Target, a putative prefoldin subunit 5 from Selenastraceae: MRASATQLSSVRESVESNCNDLADKSMQLQRLMAHFSSSNRAVQGLADSKPGQPLMVPLTESLYVPAKLADTRSVLVDVGTGYFVQMTTDAASDFCRRKSTKLEDTLKTVNQTLGEKRRALSQIDEVLAQKMAAGRQQQQQQQQQQPQQQTRGKSG

Starting minibinder, 74 residues: GPVNIYPKVEVDLSDRDVPDPDDPDEIRRLLRRLARDEFRFSHRFEGFRLRFAVVDFDSDDKFTLLARLVPDDQ

Predicted complex (target, then binder):
């Protein structure tokens, strides 16, 4: 079934909007995967630290108090709901890895769908270009049948 | 969404290694106000940083800070 140029332009706009949304989602998923990968490395660095390692806590820009890193094998994790879950550093590392794996699976699906939509957009653009070329040829044939007091439209 | 990971940092004002403060009540007051992450200071360790965020109080002399674990590459 052949669609009009107007119908194809409307469909093209919808498909292009879907592509933009999927590309944005893909970027967001990639950033979130990087977050969990970087967090996993940081947890491993913490686990490798000496328990009781000293540090200075700033109370103001010029006032510090001594403190220590009390436990390098246990953390609290804010799981995004306002609840804190106590985990070992091994469990926190596994949590970050599992989150990254789930995001990778979702990212593969998003990127596959995006690829399909980009192919559809390219096909629509091809058909629109053919319809515009046919329109110009028909317009040129009408001008050749009429006197030259009509100006020929020039398209890109 | 992203998650935050909080190791515990202990402050013990009764510890002999704490310098004599001019006003120990002012120090306690400042520690109690850290709960809103009013400081943007990071303390760097090998492979990570800590950014202080939340204070919990065990007593007038012992404080537990929940410091946010930040990867070095962020």
């Amino acid at each position: 079934m052949r669609a009009s140029a107007t119908q194809l332009s409307s469909v093209r706009e919808s498909v292009e909007s879907n592509c933009n949304d999927l590309a944005d989602k893909s970027m967001q998923l990639q950033r979130l995967m990087a977050h969990f990968s970087s967090s996993n490395r940081a947890v491993q660095g913490l686990a490798d630290s000496k328990p009781g390692q000293p540090l200075m806590v700033p109370l103001t820009e010029s006032l510090y108090v001594p403190a220590k890193l009390a436990d390098t094998r246990s953390v609290l994790v804010d799981v995004g709901t306002g609840y804190f879950v106590q985990m070992t550093t091994d469990a926190a590392s596994d949590f970050c890895r599992r989150k990254s794996t789930k995001l990778e699976d979702t990212l593969k699906t998003v990127n596959q769908t995006l690829g399909e939509k980009r192919r559809a957009l390219s096909q629509i653009d091809e058909v629109l270009a053919q319809k515009m070329a046919a329109g110009r040829q028909q317009q040129q044939q009408q001008q050749q049948q009429q006197p030259q007091q009509q100006t020929r439209g020039k398209s890109g | 969404g992203p998650v935050n990971i909080y190791p515990k940092v202990e402050v013990d004002l009764s510890d002999r290694d704490v310098p004599d403060p001019d006003d120990p009540d002012e120090i306690r007051r400042l520690l109690r106000r850290l709960a809103r992450d009013e400081f943007r200071f990071s303390h760097r360790f090998e492979g990570f940083r800590l950014r202080f965020a939340v204070v919990d109080f065990d007593s007038d002399d012992k404080f537990t800070l929940l410091a946010r674990l930040v990867p070095d590459d962020q």

The site was a largely nonpolar surface of target helices, strands and loops. The binder's first strand formed backbone hydrogen bonds with target Lys68, Ala70, Leu76 and Asp78, while its first helix covered target Leu59. Nothing was measured: all structures and outcomes came from computational prediction. Each variant was built on and compared with the template, the best design so far. Substituted residues are the binder's, and the partners named for them are the target's.

## Variant 1

The first strand received phenylalanine in place of Ile5, which touched target Val43, Val75 and Val77, and isoleucine in place of Val11, which touched Val65. The second received valine in place of His43, against Leu55. The modelled interface improved, and this became the template. Phe5 additionally reached target Ser39, Ala92 and Cys96, while the other two kept their partners. The ring probably filled the pocket better, although its effect was not isolated.

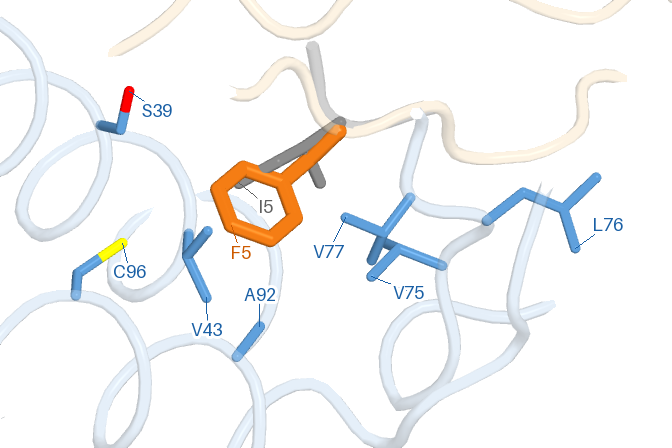
Phenylalanine (orange) in place of Ile5 (gray), with target residues in blue, including Val43, Val77 and Cys96. In every panel, a dashed line is a polar contact in that particular model; the discussion ignores those that don't recur across predictions.

## Variant 2

Glutamate in place of Asn4 and valine in place of Glu10 altered positions backbone-bonded to target Asp78 and Lys68, respectively. Leucine went in place of both Phe45, which touched Gln53, Leu55 and Leu69, and Val70, which grazed Ala42. The variant outperformed the template in silico and replaced it. Both backbone bonds persisted, and Leu45 touched only target Leu55. The contacts did not explain the gain.

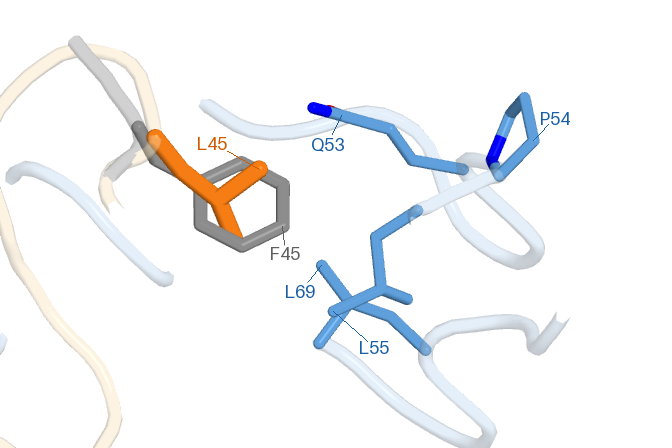
Leucine in place of Phe45, near target Gln53, Leu55 and Leu69.

## Variant 3

Lysine was tried in place of Leu69, a fourth-strand residue resting on target Ala42, Val43 and Leu46. This was predicted to be severely damaging. Lys69 held no stable contact, suggesting that this nonpolar helix face could not accommodate a charge.

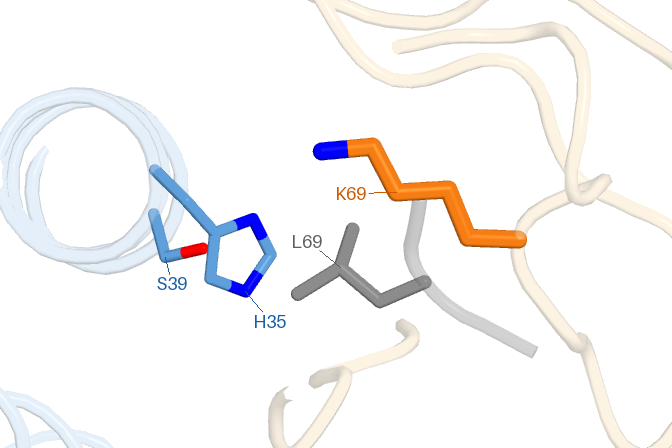
Lysine in place of Leu69, with the old binder overlaid on the new pose and target His35 and Ser39 drawn.

## Variant 4

This variant combined glutamine in place of Tyr6 (against target Leu76 and Phe84), proline in place of Phe41 (Pro58, Thr60, Glu61), lysine in place of Leu45 (Leu55) and alanine in place of Leu69 (Ala42, Val43, Leu46). It scored far below the template. Gln6 kept its backbone bond but packed only against Phe84, and the other three made merely glancing contacts. Widespread loss of hydrophobic packing was the likely cause.

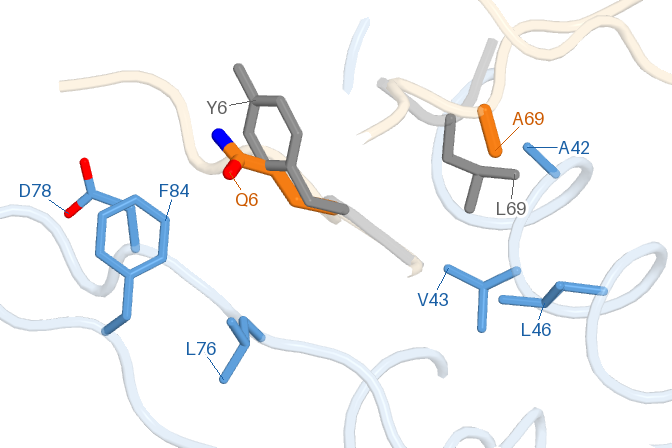
Glutamine in place of Tyr6 and alanine in place of Leu69, near target Val43, Leu46, Leu76 and Phe84.

## Variant 5

The substitutions were lysine in place of Pro2 (touching target Leu32 and His35), arginine in place of Lys8 (Ala70, Leu76) and isoleucine in place of Leu65 (grazing Val57). They were predicted to be tolerated, and the template stayed. Arg8 added a hydrogen bond to target Gln86 while Lys2 lost Leu32, changes that were perhaps minor or offsetting.

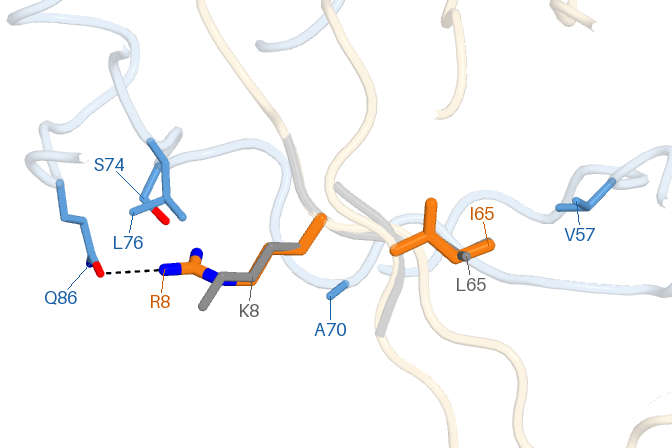
Arginine in place of Lys8 and isoleucine in place of Leu65, near target Val57, Leu76 and Gln86.

## Variant 6

Arginine in place of Tyr6 (on target Leu76 and Phe84) accompanied lysine in place of Pro7 (Leu46, Val75) and alanine in place of Leu69 (Ala42, Val43, Leu46). The set was computed to be unfavorable. Lys7 hydrogen-bonded to the target backbone at Asp71 and Ser74, but Arg6 stopped packing on Leu76 and Ala69 retained only Leu46. The new bonds apparently did not compensate.

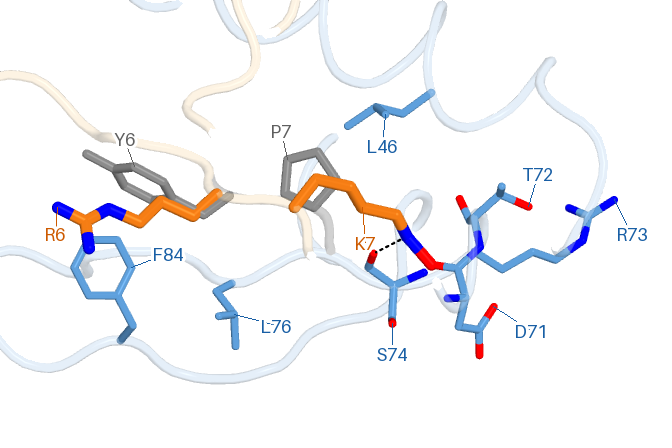
Lysine in place of Pro7 and arginine in place of Tyr6, near target Asp71, Ser74, Leu76 and Phe84.

## Variant 7

Threonine was introduced in place of Pro7, which lay against target Leu46 and Val75. Predicted to be advantageous, it was carried forward. Thr7 touched only Leu46, so its contacts offered no explanation. Threonine suits strands and restores the backbone NH that proline lacks, which may have steadied the paired strand.

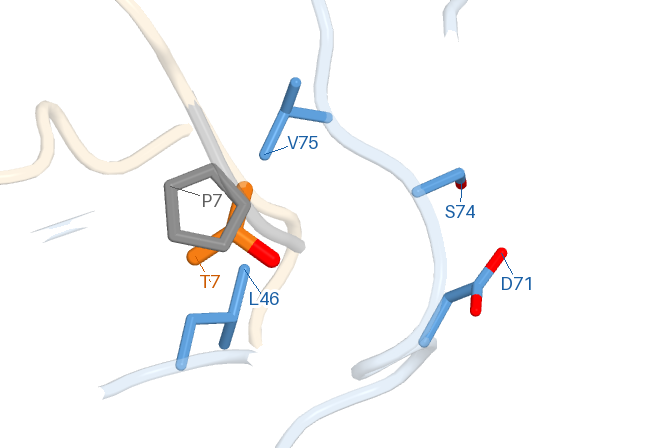
Threonine in place of Pro7, near target Leu46 and Val75.

## Variant 8

This variant carried tyrosine in place of Glu26 (grazing target Leu63), isoleucine in place of Phe48 (on Ala42, Gly45 and Leu46) and leucine in place of Pro71 (Ser38). It underperformed in silico. Tyr26 and Leu71 gained packing and Ile48 kept its partners, but binder Ile27 and Leu45 lost target Leu59 and Leu55, respectively. Those losses may have outweighed the gains.

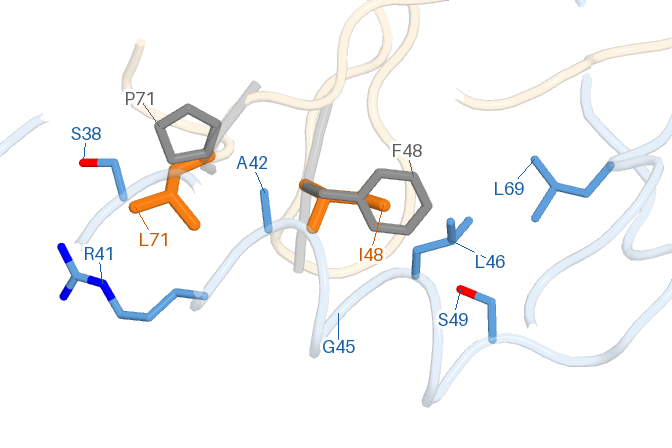
Isoleucine in place of Phe48 and leucine in place of Pro71, near target Ser38, Ala42 and Leu46.

## Variant 9

Methionine in place of Val43 (against target Leu55 and Pro58) was combined with glutamate in place of Leu45 (Leu55, Leu69) and leucine in place of Phe48 (Ala42, Gly45, Leu46). The modelled interface deteriorated. Met43 kept its partners, Glu45 only brushed the target, and Leu48 exchanged Ala42 and Gly45 for target Leu69. A carboxylate probably suited the leucine patch poorly.

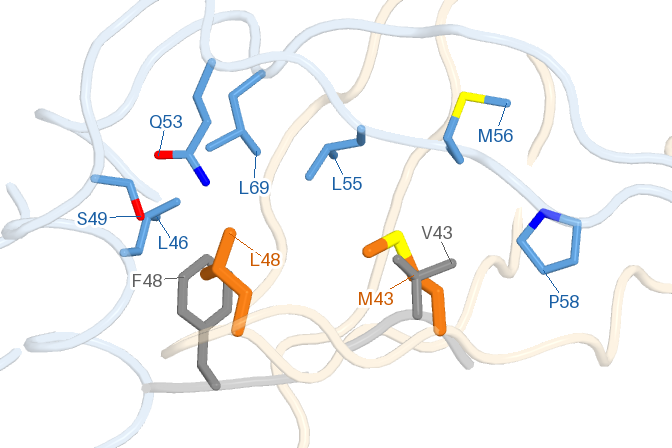
Leucine in place of Phe48 and methionine in place of Val43, near target Leu46, Leu55 and Pro58.

## Variant 10

Asparagine went in place of Asp15, which was salt-bridged to target Lys68. Glutamate in place of Leu45 and isoleucine in place of Leu50 changed residues that, respectively, packed on and skimmed target Leu55 and Leu69. The result was computed to be strongly unfavorable. The salt bridge vanished and Glu45 traded its packing for a hydrogen bond to Gln53; either could have contributed.

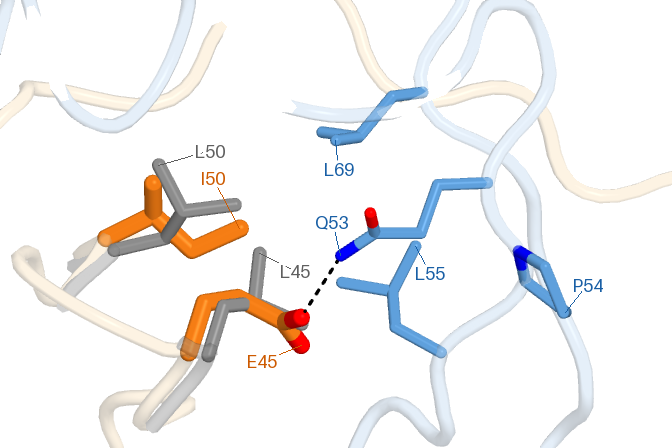
Glutamate in place of Leu45 and isoleucine in place of Leu50, near target Gln53, Leu55 and Leu69.

## Variant 11

Isoleucine was placed in the second strand in place of Phe41, which covered target Val57 and Pro58. It scored level with the template, which was retained. Ile41 touched Pro58 and Leu59, so a ring seemed unnecessary here.

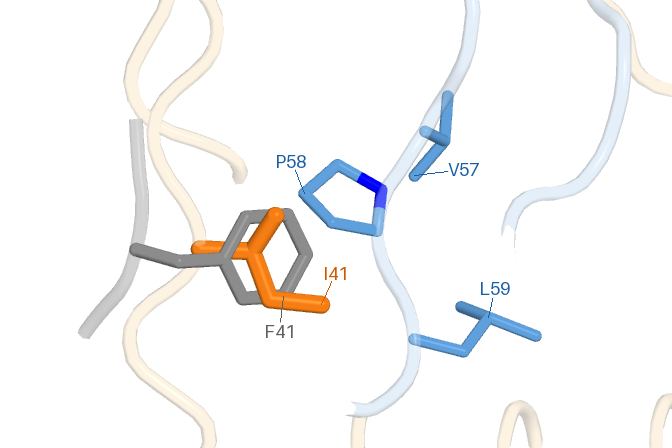
Isoleucine in place of Phe41, near target Val57, Pro58 and Leu59.

## Variant 12

The substitutions were leucine in place of Pro2 (on target Leu32 and His35), tyrosine in place of Phe5 (in the pocket by Val77) and methionine in place of Leu30 (Leu59, Thr60). They were predicted to be neutral and were not kept. All three retained their partners, and the pocket apparently had room for a hydroxyl.

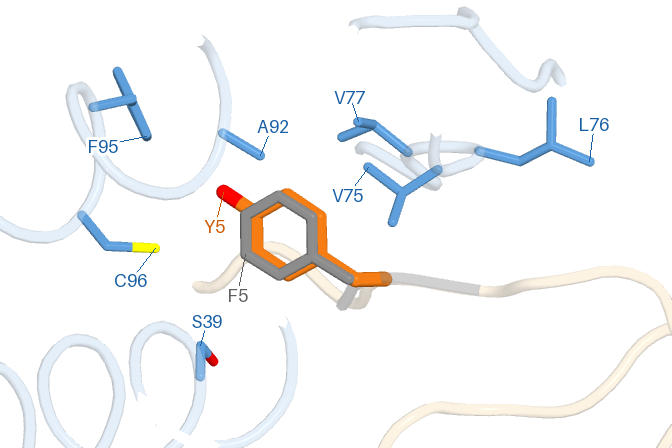
Tyrosine in place of Phe5, near target Ser39, Val77 and Cys96.

## Variant 13

Glutamate was tested in place of terminal Gln74, which had no lasting target contact. The modelled interface was essentially unchanged, and the template stayed. Glu74 also made no stable contact, probably explaining the indifference.

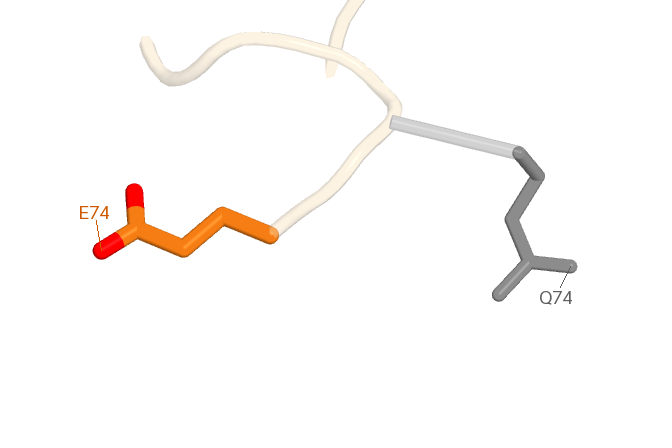
Glutamate in place of Gln74, with the old binder overlaid on the new pose and no target residue near enough to draw.

## Variant 14

Isoleucine in place of Phe5 (in the Val77 pocket) came with methionine in place of Tyr6 (on target Asp78 and Phe84), glycine in place of Val43 (Leu55, Pro58) and tyrosine in place of Leu45 (Leu55, Leu69). The variant underperformed badly in silico. Ile5 lost target Ser39, Ala92 and Cys96, Met6 lost Asp78, Tyr45 lost Leu69, and Gly43 made no stable contact. Thinner packing across both strands was a plausible cause.

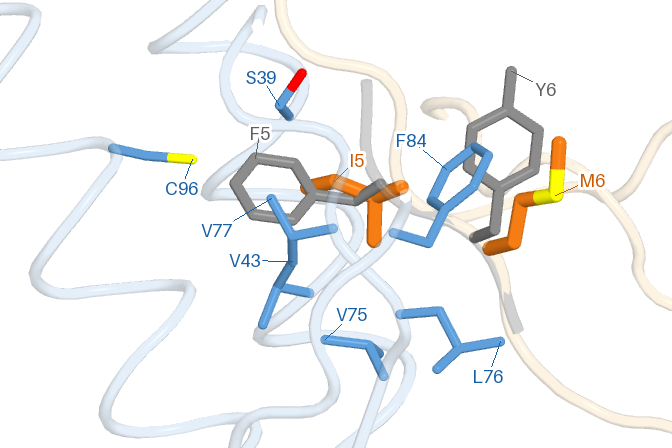
Isoleucine in place of Phe5 and methionine in place of Tyr6, near target Val77, Phe84 and Cys96.

## Variant 15

Arginine in place of Val9 (on target Leu55) was joined by aspartate in place of Glu26 (grazing Leu63) and leucine in place of Gly47 (grazing Arg41 and Gly45). The combination was predicted to be highly damaging. No reliable pose emerged, so new contacts could not be assigned. A bulky charge facing Leu55 was one possible cause, and loss of the flexible loop glycine another.

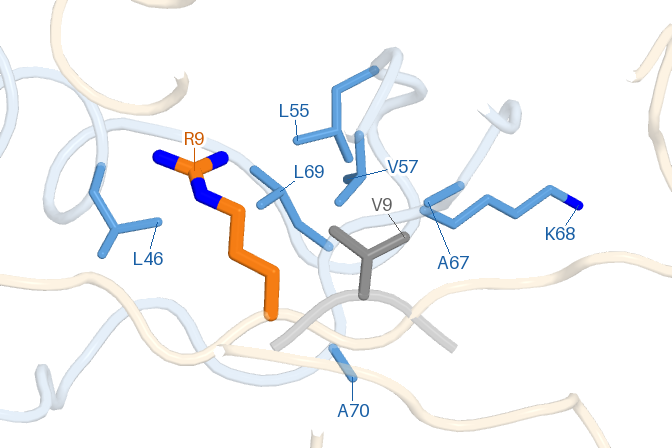
Arginine in place of Val9, with target Leu55, Val57 and Ala67 drawn.

## Variant 16

This variant had glutamine in place of Pro2 (on target Leu32 and His35), valine in place of Ile11 (Val65) and threonine in place of Phe41 (Val57, Pro58). It scored about the same as the template and was not adopted. Gln2 kept only His35, Val11 kept Val65, and Thr41 both touched Pro58 and hydrogen-bonded to its backbone. These positions appeared permissive.

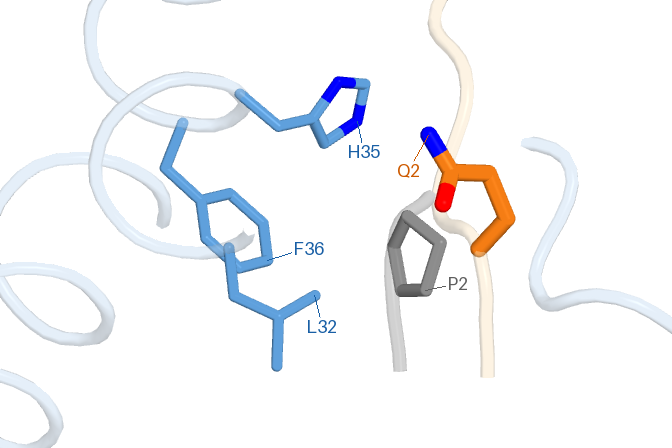
Glutamine in place of Pro2, near target Leu32, His35 and Phe36.

## Final design

Variant 7, which included the substitutions of variants 1 and 2, was the best overall. It scored far above the starting design, with a confidently predicted interface.

Final sequence: GPVEFYTKVVIDLSDRDVPDPDDPDEIRRLLRRLARDEFRFSVRLEGFRLRFAVVDFDSDDKFTLLARLLPDDQ

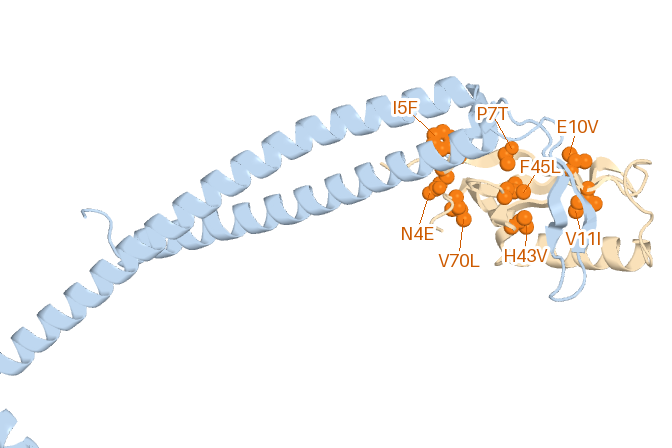
The final complex, with the target pale blue, the binder pale orange and side chains that differ from the start as orange spheres.

The predictions favored a binder strand paired with the target backbone, carrying threonine rather than proline at position 7 and an aromatic ring at position 5, in the pocket by target Val77. They also favored binder Leu69 on the helix bearing target Val43 and Leu46, and Leu45 against target Leu55. Binder Tyr6, Val9, Phe48 and the Asp15 salt bridge looked worth keeping, although they were changed only in combinations, and nonpolar residues of the first helix covered target Leu59. Binder positions 2, 41 and 74 allowed some variety. The changes to avoid were a charge at position 69 and, less certainly, charges at 9 or 45, alanine at 69 and glycine at 43.